# Redesigning a nanobody against a Denvervirus thioredoxin-like protein

The surface this nanobody covers on its target, a thioredoxin-like protein from Denvervirus, takes in one side of a helix and the neighbouring β-strands. All the structures and binding effects described here are computed predictions, not laboratory measurements.

Target sequence: MKVIVYSRNKCMQCKMMKNFFNGLKIPFQEVNVDEDEVGMNELKMLGFQSVPVTHIVNEEGHHWIKGFAPHKVKDAMKL

Starting nanobody: QVQLQESGGGLVQAGGSLRLSCAASGGTSSILYMGWFRQAPGKEREFVAASHSVIDSTYYADSVRGRFTISRDNAKNTVYLEMNSLKPEDTAVYYCAASEGGGYFGLPRGRYAFWGQGTQVTVSS

Co-folded model of the target and the binder:
């Protein structure tokens, strides 16, 4: 299982989402869309217009969760 | 584990065309990007092209833009590289690569966790 958080600078909900993973000691990778044009374009093409977006890769495939949504993230991780 | 198998390499005259295929097998539902790198003798492996598996997004190295086309068949977990207007400097071993996503860039070499064995492309003058 892989967890990626798409974020940007000065984003309160992004910080909240990262704090959620840190509090559970769940490792994640961060893609900062202010620093990563490829990551920015990927989100736009997937239909997301804001951050955070949590991307979960598991045995079922890829899951994209908009906003600060810890319950949806837990469900996708089967916690 | 994801396994990648390239095919379609060979010898072709300058100005000619060649089509490479790469089939992925194993736990392929986790693949986000598939693409191609190449390595000429005495040079470092370089990015050629990549295709996103979920959205219609493709990327090309400047040296191949307009001459090469990447496409994919998600049902077969296969990516194709159509190479046109081939030049002797395109001579290299071409490697298929796949990524699960993550990190800052989905296209750089370090973002690709799975690699094929490579297929030789030789372009004669």
């Amino acid at each position: 299982m892989k967890v990626i958080v798409y974020s940007r600078n000065k984003c309160m909900q992004c910080k909240m989402m990262k704090n959620f993973f840190n509090g559970l000691k769940i490792p994640f990778q961060e893609v900062n869309v202010d620093e990563d044009e490829v990551g920015m374009n990927e989100l736009k093409m997937l239909g997301f217009q804001s951050v955070p977006v949590t991307h979960i890769v598991n045995e079922e495939g890829h899951h994209w969760i908009k906003g600060f949504a810890p319950h949806k993230v837990k469900d996708a991780m089967k916690l | 584990q994801v396994q990648l198998q390239e095919s379609g390499g060979g010898l072709v005259q300058a100005g000619g065309s060649l089509r490479l295929s790469c089939a992925a097998s194993g736990g392929t539902s986790s693949i986000l990007y598939m693409g191609w790198f190449r390595q000429a003798p005495g040079k470092e492996r370089e990015f050629v092209a990549a295709s996103h598996s979920v959205i219609d997004s493709t990327y090309y190295a400047d040296s191949v833009r307009g001459r090469f086309t990447i496409s994919r068949d998600n049902a077969k977990n296969t990516v194709y590289l159509e190479m046109n207007s081939l030049k002797p400097e395109d001579t290299a071993v071409y490697y298929c690569a796949a990524s699960e996503g993550g990190g800052y860039f989905g296209l750089p070499r370090g973002r690709y966790a799975f690699w094929g064995q490579g297929t030789q492309v030789t372009v004669s003058s």

Numbering runs sequentially along each chain, without an antibody numbering scheme. At the outset, the binder's CDR1 lies against target Glu59, His62 and Trp64, CDR2 covers Glu42, Met45 and Leu46 on the helix, and CDR3 hydrogen-bonds to Lys2. Every substitution is in the binder, and each design is built on and compared with the running best, initially this starting nanobody.

## S29H, E100I and G103A

The predicted verdict on S29H, E100I and G103A is reduced binding. Binder Ser29 donates or accepts a hydrogen bond at the backbone of target Glu59, which a bulkier histidine may not reproduce. Glu100 and Gly103 only graze the target. The variant has no reliable placement, so the responsible change is unclear, and the starting nanobody stays.

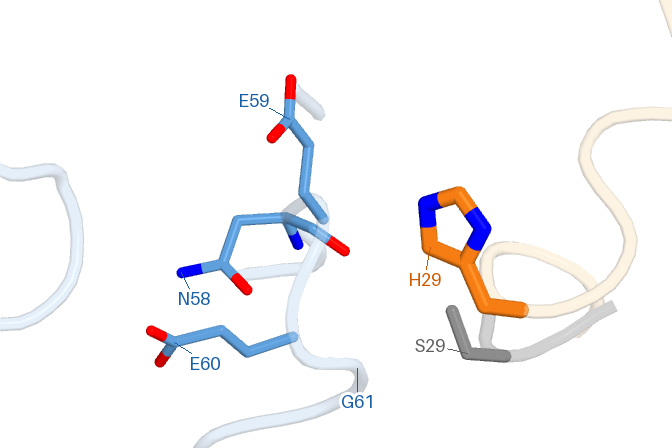
S29H near target Asn58, Glu59 and Gly61, with the old side chain gray, the new one orange and target residues blue. Throughout, dashed lines are the polar contacts of just the one model drawn; a bond that most other predictions lack is treated as absent in the text.

## L32Y, E100S and Y104F

With L32Y, E100S and Y104F, the design shows a computed loss in affinity. Binder Leu32 rests against target His62 and Trp64, where tyrosine may be an awkward fit. The other substitutions remove a charge near target Lys2 and a hydroxyl near Asp36. No convincing complex emerges to separate these effects.

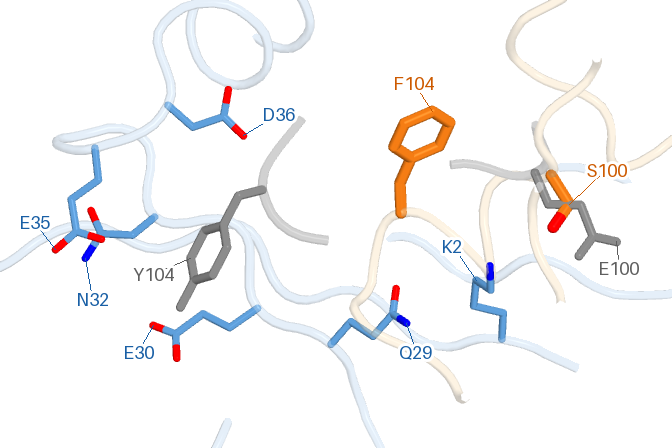
Y104F and E100S overlaid on the earlier pose, with target Lys2, Gln29 and Asp36.

## G101V, G102A and Y104R

Basically, G101V, G102A and Y104R push predicted binding downward. Binder Gly101 hydrogen-bonds through its backbone to target Lys2, while Gly102 and Tyr104 make only glancing contact. Replacing consecutive glycines restricts the loop's shapes, but with the docking uncertain, that cannot be distinguished from an effect of the arginine.

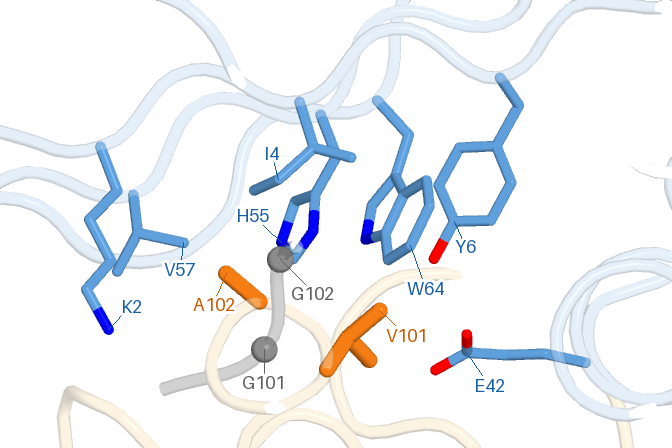
G101V and G102A near target Lys2, Ile4 and Tyr6.

## G102S and F105N

For G102S and F105N, the prediction is weaker binding. Binder Gly102 skims target Ile4, Gln29 and Val31, a partly hydrophobic patch that may offer little to a hydroxyl. Phe105 has no consistent target contact to lose. The variant does not settle into a dependable pose, so the cause remains open.

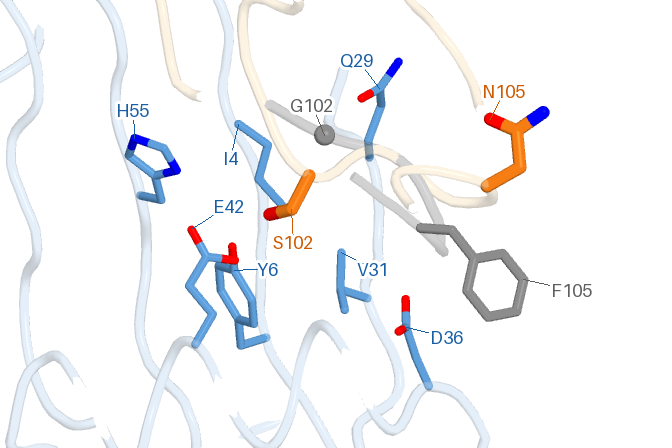
G102S and F105N overlaid on the earlier pose, with target Ile4, Gln29 and Val31.

## S30H, L32N and E100H

The S30H, L32N and E100H variant loses predicted affinity. Binder Ser30 bonds to target His62 through its backbone, which histidine could in principle also do. Asparagine makes position 32 polar where leucine lies against His62 and Trp64, and His100 removes the negative charge near Lys2. Either could cost something, but the new contacts cannot be modelled reliably.

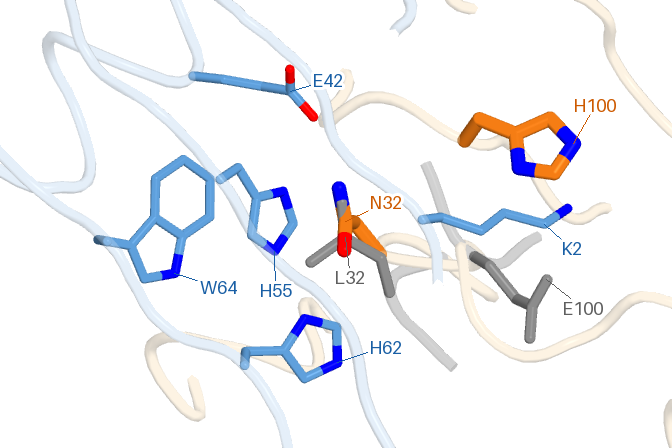
L32N and E100H near target Lys2, His62 and Trp64.

## L32F, S57G and G102D

The computed verdict on L32F, S57G and G102D is reduced binding. Phenylalanine keeps binder position 32 hydrophobic but changes its shape against target His62 and Trp64. Aspartate brings a charge toward Ile4 and Val31, while Ser57 has no regular partner in the starting pose. The variant's position is too uncertain to test these explanations.

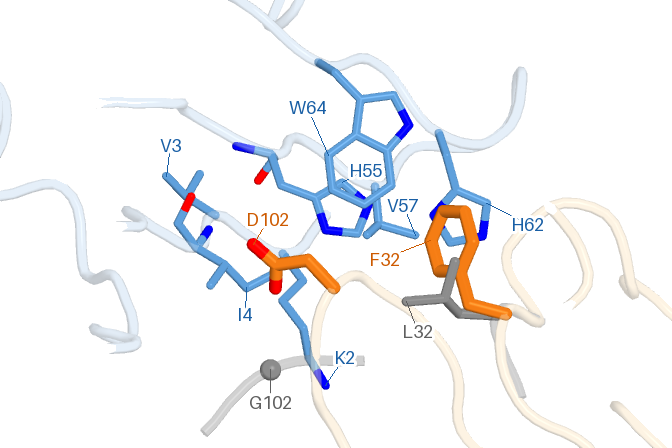
L32F and G102D overlaid on the earlier pose, with target Ile4, His62 and Trp64.

## S30E, L32N and G101L

Together, S30E, L32N and G101L lower predicted affinity, again without a trustworthy pose. They alter the binder residues whose backbones bond to target His62 and Lys2, and remove Leu32's packing. Every design replacing Leu32 has fared worse, suggesting that leucine suits the site, although it is never changed alone. The starting nanobody remains the running best.

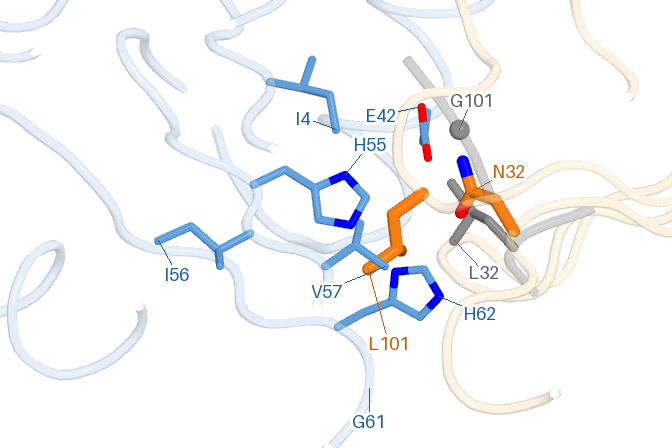
L32N and G101L overlaid on the earlier pose, with target Ile4, His55 and His62.

## G102A and Y104T

G102A and Y104T push predicted binding sharply upward. Where glycine only skimmed the strands, binder Ala102 sets its methyl against target Ile4 and hydrogen-bonds to Gln29 through its backbone. Tyr104 merely brushed target Asp36, but Thr104 bonds to it through both backbone and side chain and packs against Val38. Threonine's hydroxyl and methyl seem well matched to an acid beside a hydrophobic residue.

The whole binder shifts. Its Tyr33 now lies against target Glu42, and Val54 reaches His62 and Trp64, while residues 29 to 31 give up their hydrogen bonds to Glu59 and His62. G102A also appeared in an earlier, poorer design, so its value may depend on its neighbours. Both substitutions enter the running best.

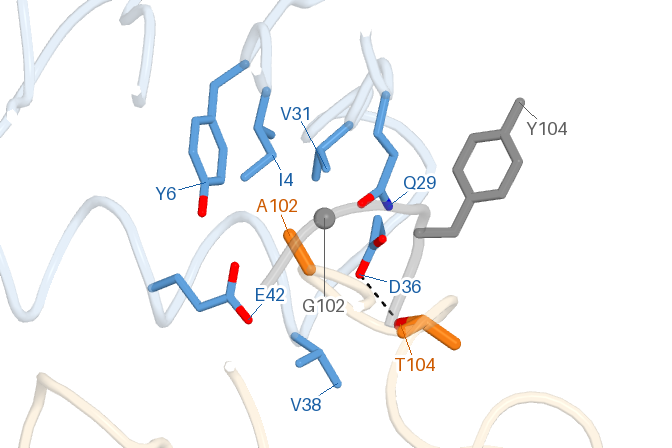
G102A and Y104T with target Ile4, Gln29, Asp36 and Val38.

## V54L and G101L

The modelled verdict on V54L and G101L is improved binding. Binder Leu54 keeps valine's contacts with target His62 and Trp64, and its longer side chain may cover those rings better. Leu101 packs against Gln29, which glycine only grazes in the shifted pose. G101L was part of a poorer design before, but both its companions and the parent pose differ here. The pair is carried forward.

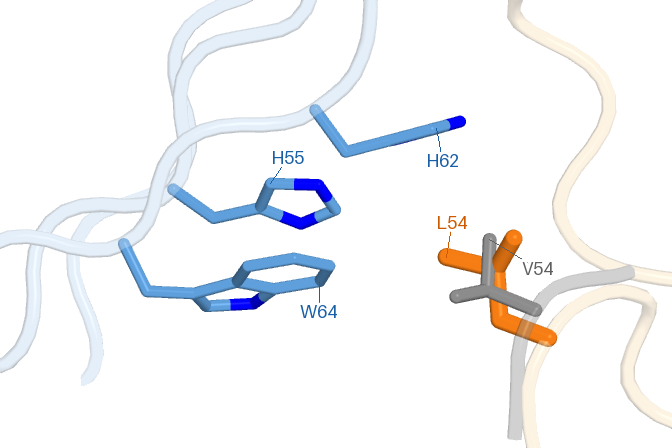
V54L beside target His55, His62 and Trp64.

## Y59L, A102M and G103R

Variant Y59L, A102M and G103R suffers a large predicted loss in affinity, with no credible docking. In the running best, binder Tyr59 lies on target Val38 and hydrogen-bonds to Asn41, a bond leucine's side chain cannot make. Methionine and arginine may also crowd the spot where Ala102 meets target Ile4 and the Gly103 backbone bonds to Glu42.

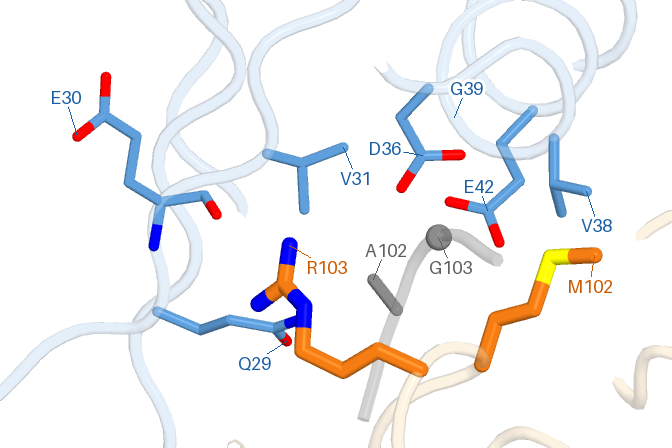
G103R and A102M overlaid on the earlier pose, with target Gln29, Val31 and Glu42.

## L54I, T104R and F105S

L54I, T104R and F105S drive predicted binding steeply down. None of the new residues holds a consistent contact, so binder position 54 loses target His62 and Trp64, and position 104 loses Asp36 and Val38. Contacts from binder Tyr33, Ser57 and Tyr59 to the helix also disappear. Arginine might seem a natural partner for Asp36, but it is probably too long to reproduce threonine's close fit.

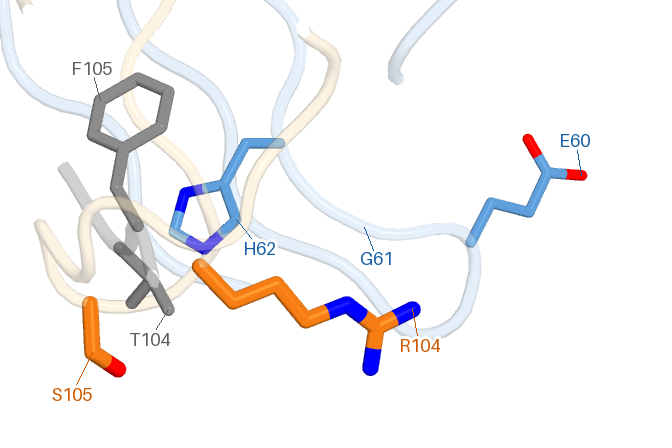
T104R and F105S with the old binder laid onto the new pose, beside target Glu60, Gly61 and His62.

## Y33R, L101H and G103N

The prediction for Y33R, L101H and G103N is greatly reduced binding, and the pose becomes uncertain. Binder Tyr33 both packs against and hydrogen-bonds to target Glu42, which the Gly103 backbone also holds. Changing both may disrupt that arrangement, while histidine replaces Leu101's nonpolar contact with target Gln29.

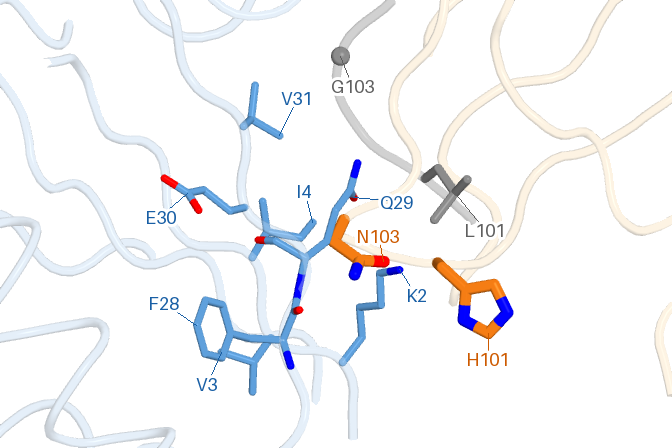
G103N and L101H overlaid on the earlier pose, with target Ile4, Gln29 and Val31.

## Y33R and L101P

With Y33R and L101P, computed affinity falls heavily and no clear binding mode survives. Gly103 is intact this time, yet arginine's charge, complementary to target Glu42, is not enough to rescue the design. The loss could reflect the missing tyrosine ring, or proline constraining the binder loop where Leu101 meets target Gln29.

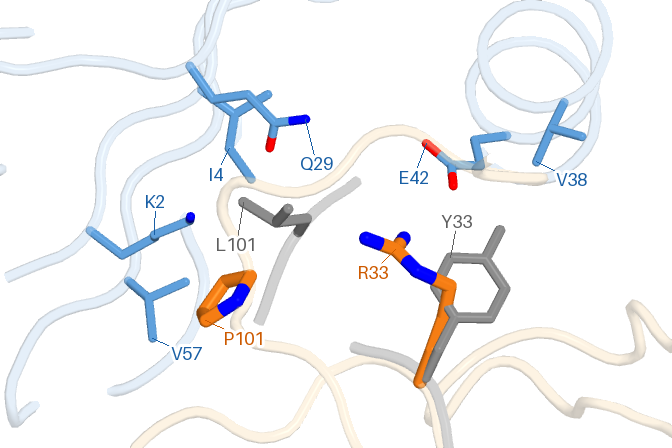
Y33R and L101P overlaid on the earlier pose, with target Gln29, Val38 and Glu42.

## L101Q and G103D

L101Q and G103D send predicted binding far lower, leaving the complex poorly defined. Glutamine replaces the binder's hydrophobic contact with target Gln29, and aspartate puts a negative charge near Glu42 and Asp36. Repulsion is plausible, but designs with alanine, arginine or asparagine at 103 also fare worse, so a need for glycine's small size or flexibility is the broader inference. The running best is unchanged.

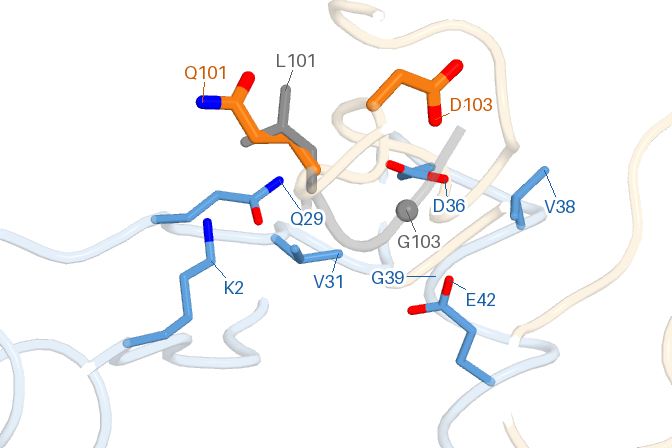
G103D and L101Q overlaid on the earlier pose, with target Gln29, Asp36 and Glu42.

## S29L, F105A and P108R

The predicted verdict on S29L, F105A and P108R is improved binding. Binder Ser29 only brushes the target in the running best, whereas Leu29 packs against Val57, Glu59 and Gly61 and bonds to His62 through its backbone. Ala105 just reaches target Gln29, and position 108 has no lasting contact before or after. The leucine's added packing is the most visible explanation, though it is not isolated, and all three are kept.

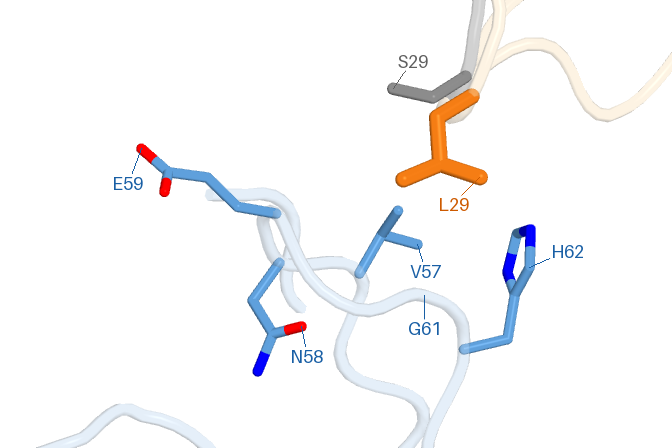
S29L beside target Val57, Glu59, Gly61 and His62.

## M34R, L101V and G106A

Variant M34R, L101V and G106A gains predicted affinity and becomes the running best. The substituted sites do not explain this directly: binder positions 34 and 106 have no steady partner, and Val101 touches target Gln29 less than leucine did. However, binder Glu100 trades a backbone hydrogen bond to target Lys2 for packing and a salt bridge with it, perhaps through a small adjustment of the loop.

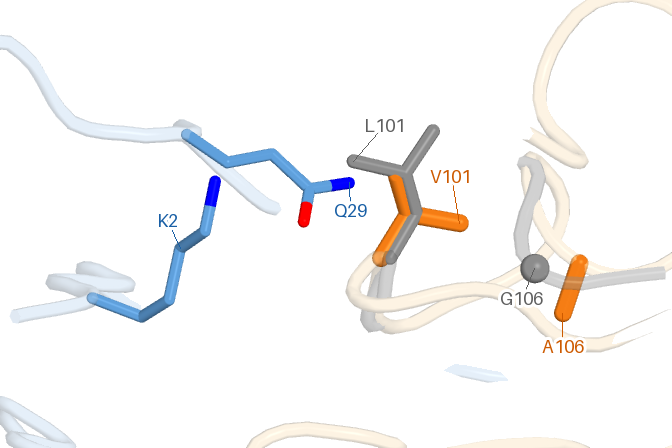
L101V and G106A with target Lys2 and Gln29.

## The best design and what the target favors

The best design overall carries S29L, M34R, V54L, G101V, G102A, Y104T, F105A, G106A and P108R. It is predicted to bind far better than the starting nanobody, with a confidently modelled interface.

Final nanobody: QVQLQESGGGLVQAGGSLRLSCAASGGTLSILYRGWFRQAPGKEREFVAASHSLIDSTYYADSVRGRFTISRDNAKNTVYLEMNSLKPEDTAVYYCAASEVAGTAALRRGRYAFWGQGTQVTVSS

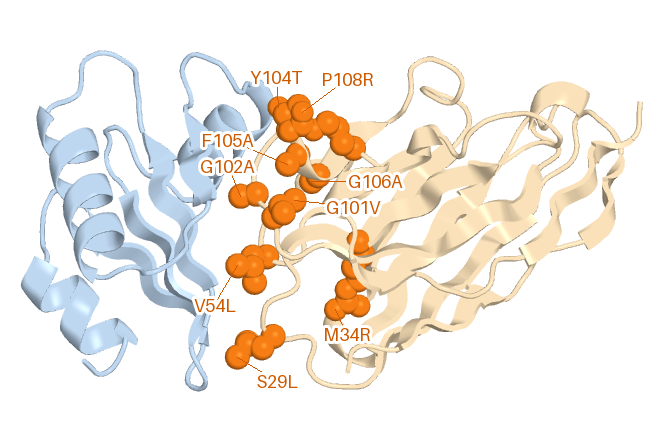
The final complex, with the target pale blue, the binder pale orange and side chains that differ from the start as orange spheres.

Along the target's strands, the predictions favor aliphatic binder residues: Leu29 against Val57 and Gly61, Leu32 against His55, and Leu54 against His62 and Trp64. The helix takes a mixture of packing and hydrogen bonds. Binder Tyr33 and His52 meet target Glu42, Ile55 covers Glu42, Met45 and Leu46, and Ser57 and Tyr59 bond to Asn41, with Tyr59 also lying on Val38.

In CDR3, the predictions favor an acid at 100 for target Lys2, valine or leucine at 101 near Gln29, and then a compact run: Ala102 against Ile4, Gly103 with its backbone bonded to Glu42, and Thr104 engaging Asp36 and Val38. They argue against large or charged side chains at 102 to 104, polar residues or proline at 101, and exchanging Tyr33 or Thr104 for arginine simply because a target acid is nearby. Since the substitutions always come in groups, these preferences are firmer for the combination than for any single position.